# Side-chain replacements in a minibinder for a Hymenobacter DUF6630 protein

The starting design is an 83-residue minibinder that rests two helices against the target, a DUF6630 domain-containing protein from Hymenobacter.

Target sequence: MNSTSLNQFIQLFTLDDAAATQRVSERLALVLRNPEMYAERFAEELEERGIVAPLPPQELRDIALIDALLSEDLAWESDWNDTAPTIAEGLNEILAQQKRAARLKPTTLAGRREPGPEQLDTVHDALEKLGLALVLFTLDSDSYPLGIVAEEQVEQVRALAGELGFEVVVY

Starting binder: DDDEDDEGLPPWKRERRERRRRYRRLREEFEELTYEEGEAELERLREEYGDDPAYMRMIRRGLLAILEKNEERERERREERRR

Binder helix 2 lines up Lys13, Arg16, Arg20 and Arg27 opposite the target's acidic Glu118, Asp121, Asp125 and Glu128. Helix 4 settles against a more hydrophobic patch that includes target Trp80, Pro117, Leu136 and Tyr144.

All structures and binding effects here come from computation, and none is an experimental result. Each mutant is compared with the parent, meaning the best design up to that point.

## R20A+Y23E

R20A+Y23E is expected to be a much weaker binder. In the parent, Arg20 forms salt bridges with target Asp121 and Asp125, while Tyr23 leans on target Pro117. The mutant has no reliable placement. Alanine cannot make those bridges and glutamate brings negative charge toward an acidic surface, so either could be responsible.

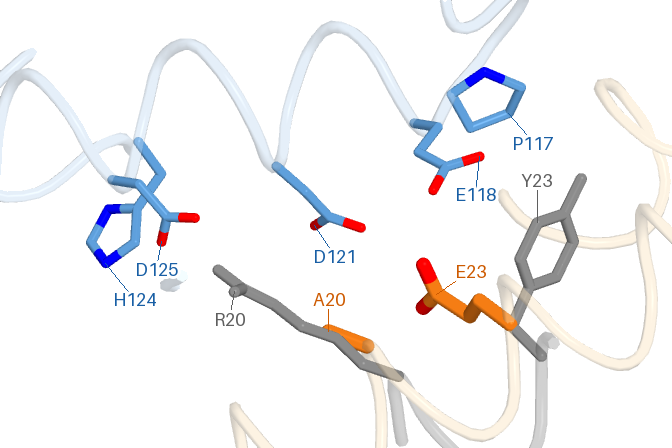
R20A+Y23E near target Pro117, Asp121 and Asp125, with old side chains gray, new ones orange and target residues blue. The close-ups each come from a single predicted structure, whose polar contacts are dashed; some don't hold up in repeat predictions, and the text doesn't count them.

## R20I+Y23F

This pair underperforms badly in silico, and its docking is uncertain. Phenylalanine keeps the ring that meets target Pro117, but isoleucine has no charge for the two aspartates, making it the likelier culprit.

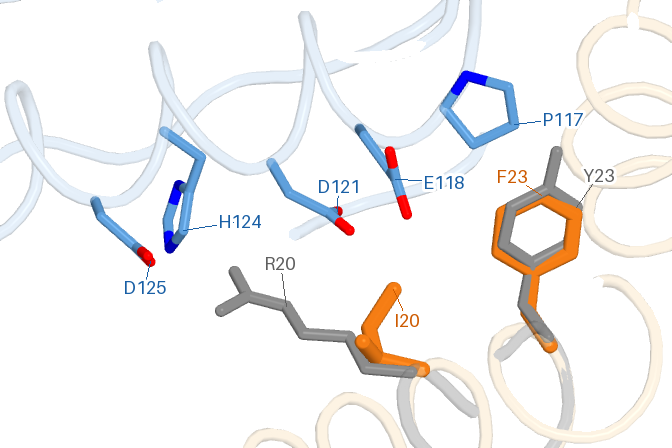
R20I+Y23F overlaid on the parent's pose, near target Pro117, Asp121 and Asp125.

## R20L

R20L alone gives a poorer predicted binder, again without a dependable pose. Leucine could imitate the aliphatic stem of arginine, so the loss suggests that target Asp121 and Asp125 need the charged tip.

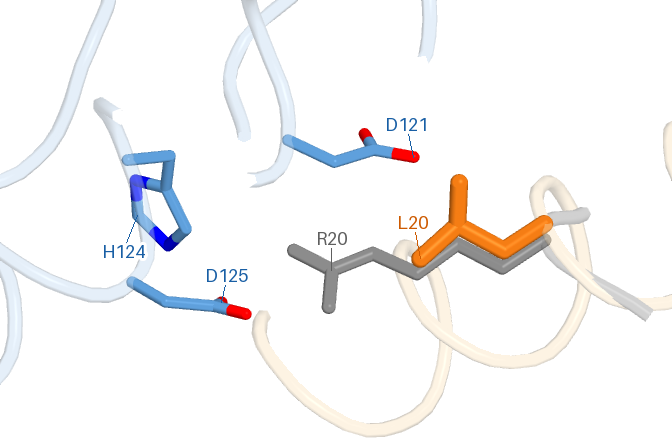
R20L overlaid on the parent's pose, beside target Asp121, His124 and Asp125.

## R16Y

R16Y is predicted to be very harmful. Arg16 hydrogen-bonds to target His124, lies against Tyr171 and pairs with Glu128. No convincing complex emerges with tyrosine, whose rigid, neutral ring probably cannot do all three jobs.

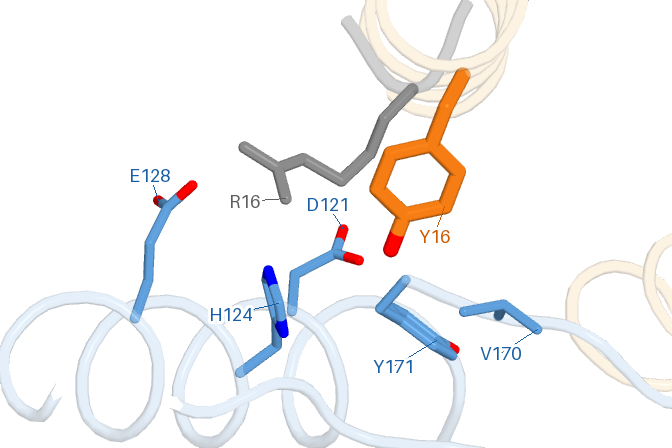
R16Y overlaid on the parent's pose, among target His124, Glu128 and Tyr171.

## Y55I

Y55I makes a far poorer predicted binder, with no settled position on the target. Tyr55 only grazes target Val169, so the contacts do not explain this. The ring may help support the binder's own fold.

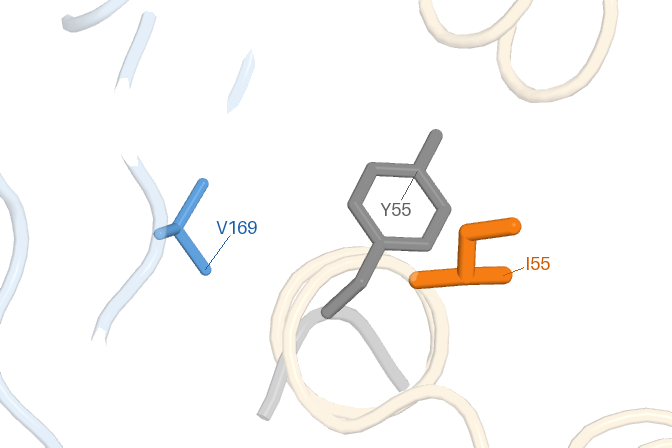
Y55I overlaid on the parent's pose, next to target Val169.

## K13Q+Y23V

Much weaker binding is expected from K13Q+Y23V, which cannot be placed reliably. Glutamine lacks the charge that Lys13 offers target Glu128, and valine has less reach toward target Pro117 than tyrosine. Their effects cannot be separated.

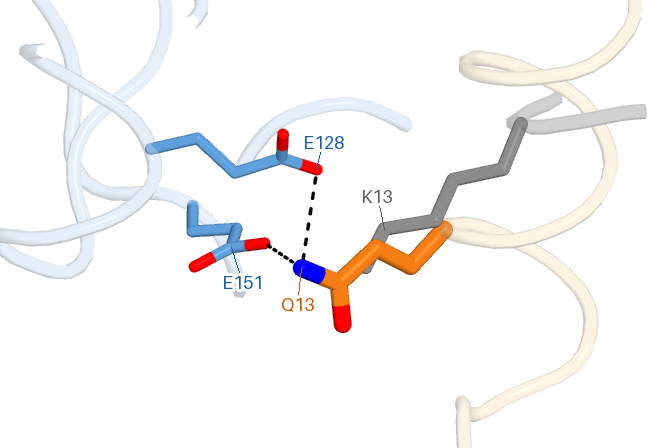
K13Q with target Glu128 and Glu151.

## K13R+R16L+I59E

This triple mutant underperforms by a wide margin in silico and finds no clear binding mode. Arginine at 13 preserves the charge facing target Glu128. The other replacements look more disruptive: leucine cannot make Arg16's polar bonds, and glutamate puts a charge where Ile59 touches target Pro117.

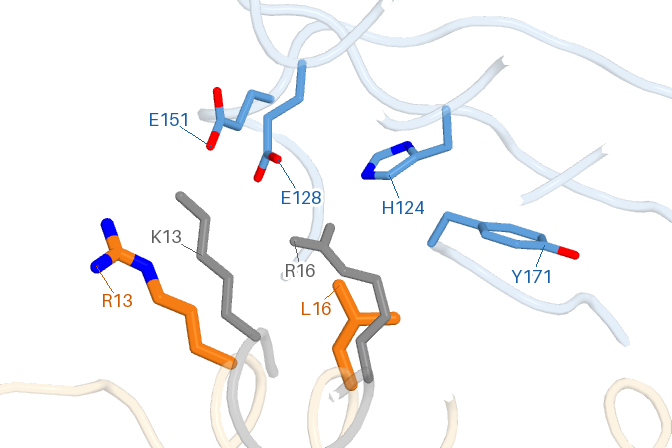
K13R+R16L overlaid on the parent's pose, near target His124, Glu128 and Tyr171.

## M58Y

M58Y is expected to bind far more weakly. Met58 nestles among target Pro117, Leu120, Leu136 and Tyr144, with a backbone hydrogen bond to the last. The mutant's pose is uncertain, but a bulky ring with a polar tip plausibly fits this hollow badly.

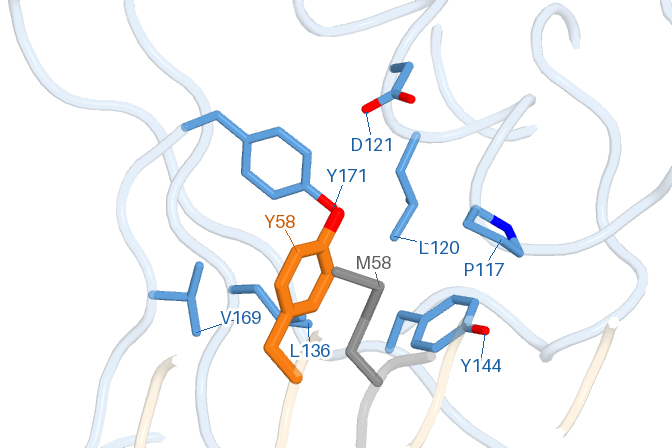
M58Y among target Pro117, Leu120, Leu136 and Tyr144.

## R20K+Y23F

R20K+Y23F is predicted to be harmful, though less so than R20I+Y23F. Neither docks convincingly. Lysine keeps the charge but may span target Asp121 and Asp125 less well than arginine's forked end. Losing the hydroxyl of Tyr23, beside target Pro117, could also matter.

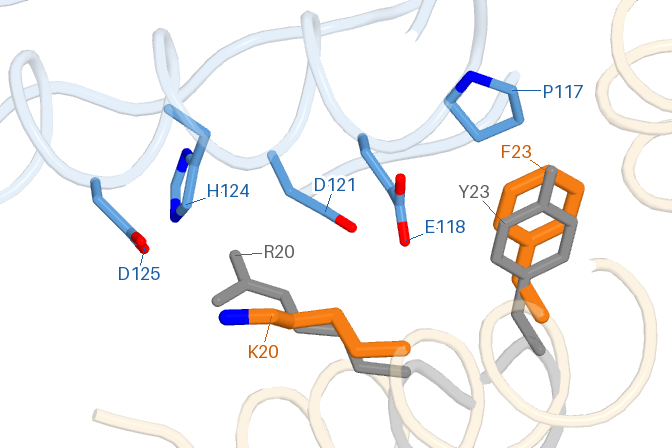
R20K+Y23F near target Pro117, Asp121 and Asp125.

## R20Y+A54D+R57H

Together these yield a much poorer predicted binder with no trustworthy placement. Tyrosine cannot replace Arg20's salt bridges. Ala54 and Arg57 only brush the target around Thr138, but aspartate at 54 would bring like charge near target Glu167, a possible extra cost.

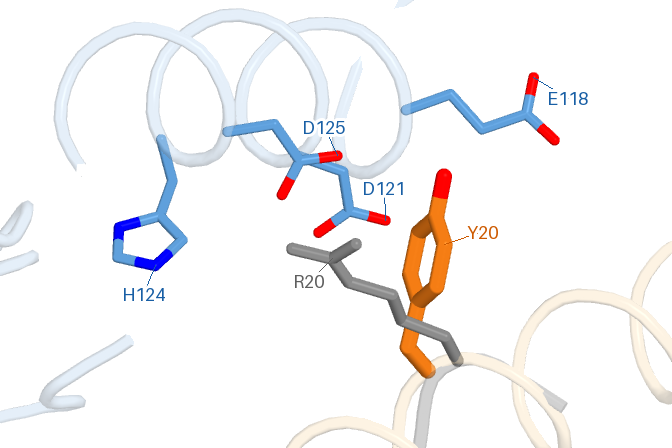
R20Y overlaid on the parent's pose, beside target Asp121 and Asp125.

## R20Y+R61W

R20Y+R61W underperforms in silico, though less severely than the previous mutant. The aspartate-binding charge at 20 is gone again, and tryptophan replaces the Arg61 side chain that rests on target Trp80. Without a reliable pose, there is no telling whether the two indoles would stack.

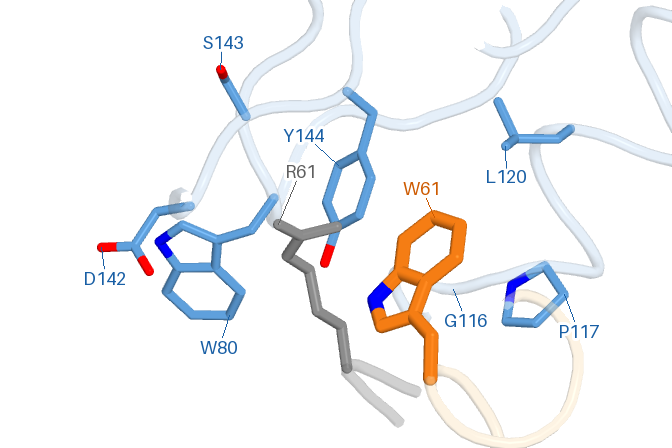
R61W near target Trp80, Asp142 and Tyr144.

## R27N+I59W

This mutant is expected to be a weaker binder, and its docking remains unresolved. Asparagine is short and neutral where Arg27 forms a salt bridge with target Glu118. Tryptophan may also crowd target Pro117, which Ile59 already reaches.

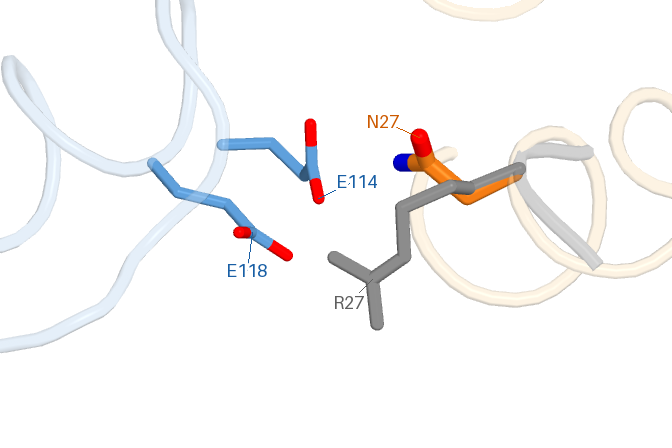
R27N overlaid on the parent's pose, near target Glu114 and Glu118.

## E29F+M58L

E29F+M58L outperforms the parent in silico, and both replacements carry forward. Position 29 makes no steady target contact before or after. Leu58 keeps the contacts with target Pro117, Leu136 and Tyr144 and the backbone hydrogen bond, but loses Leu120. Binder Arg27 also comes close to the like-charged target Arg112. These contacts do not explain the gain. Leucine's lower flexibility or an effect of Phe29 on the fold might contribute.

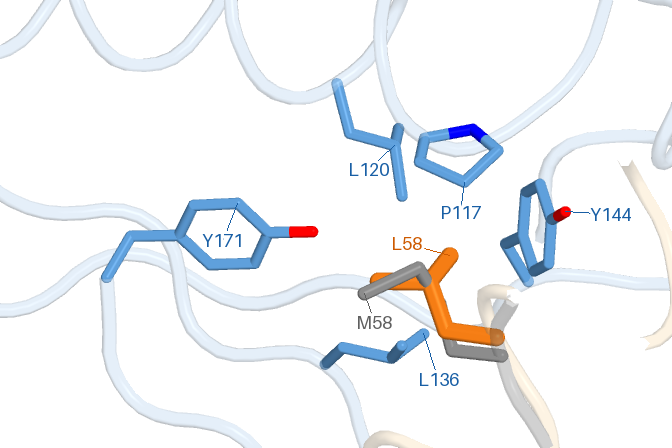
M58L among target Pro117, Leu120, Leu136 and Tyr144.

## R57D+L58P

On the new parent, R57D+L58P is predicted to be strongly harmful, leaving no credible pose. Arg57 forms a salt bridge with target Glu167 in this parent, and aspartate would turn that attraction into repulsion. Proline also alters the backbone where Leu58 meets target Pro117, Leu136 and Tyr144. Neither replacement can be blamed individually.

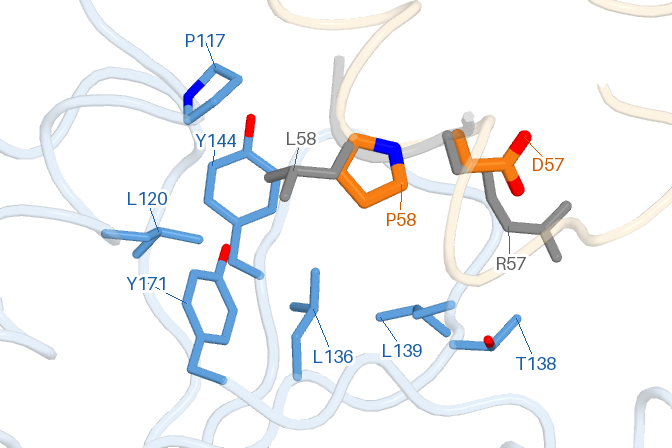
R57D+L58P overlaid on the parent's pose, near target Pro117, Leu136, Thr138 and Tyr144.

## G62P

G62P is a far better predicted binder and becomes the parent. Gly62 merely skims target Pro115, Pro117 and Tyr144, whereas proline sits against Trp80, Gly116 and Pro117. Its compact ring probably fills space that glycine leaves empty, and may stiffen the backbone. Binder Arg61 gains contact with target Asp142. Binder Arg27 trades its packing against Glu118 for Glu114 and is no longer near Arg112.

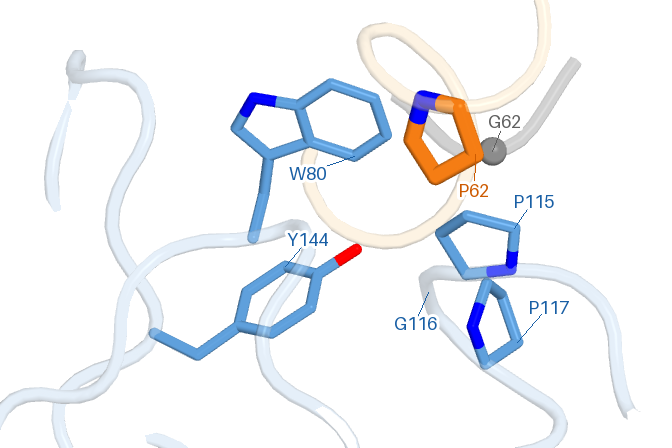
G62P beside target Trp80, Gly116 and Pro117.

## R17N+L58P+K69R

This combination is expected to be a stronger binder, and all three replacements are kept. Position 17 has no steady target contact either way. Pro58 exchanges contact with target Pro117 for Tyr171, while retaining Leu136 and the backbone hydrogen bond to Tyr144. Lys69 has no steady partner in this parent, but Arg69 forms a salt bridge with target Glu114. Binder Trp12 also gains contacts with target His124, Val154 and Glu155.

No single replacement can take the credit. Still, proline at 58 is evidently tolerated with Arg57 intact and Pro62 present, so the earlier R57D+L58P result may reflect the aspartate or the different background.

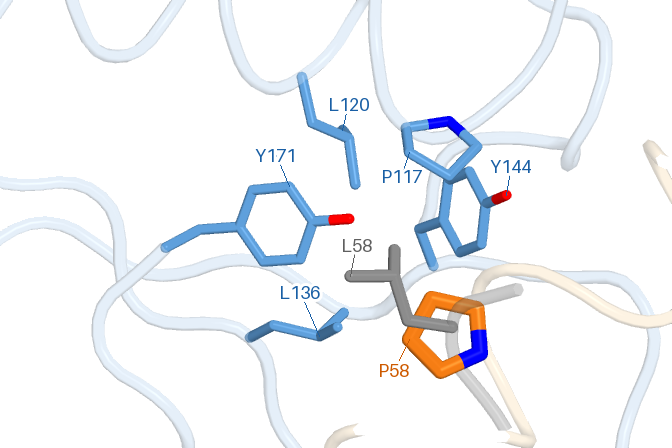
L58P among target Pro117, Leu136, Tyr144 and Tyr171.

## The resulting design

The best design overall carries R17N+E29F+M58P+G62P+K69R. It is a far better predicted binder than the start, and its interface is modelled with confidence.

Final binder: DDDEDDEGLPPWKRERNERRRRYRRLREFFEELTYEEGEAELERLREEYGDDPAYMRPIRRPLLAILERNEERERERREERRR

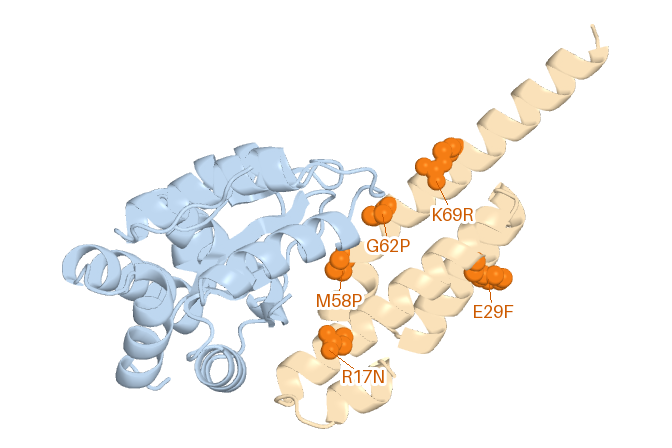
The final complex, with the target pale blue, the binder pale orange and side chains that differ from the start as orange spheres.

## What this target wants from a binder

Along binder helix 2, the predictions favor long, positive side chains facing the target's acids. The best evidence is for Arg16, at His124 and Glu128, and Arg20, at Asp121 and Asp125, since a single replacement of either is predicted to be harmful. Lys13 and Arg27 extend that row, and Trp12 and Tyr23 add aromatic contact near target Val154 and Pro117, though none of these four is tested alone.

On helix 4, the predictions favor compact, nonpolar side chains: leucine or, in the final background, proline at 58 against target Leu136 and Tyr144, and especially proline at 62 against Trp80 and Pro117. Around them, Arg57 lies near target Asp140, while Arg61 and Arg69 pair with Asp142 and Glu114.

The predictions argue against neutralizing Arg16 or Arg20, putting a large ring at 58, or assuming that Tyr55 is dispensable because it has so little target contact. New acids at 23, 54, 57 or 59 also look unfavorable, although each appears only alongside other replacements.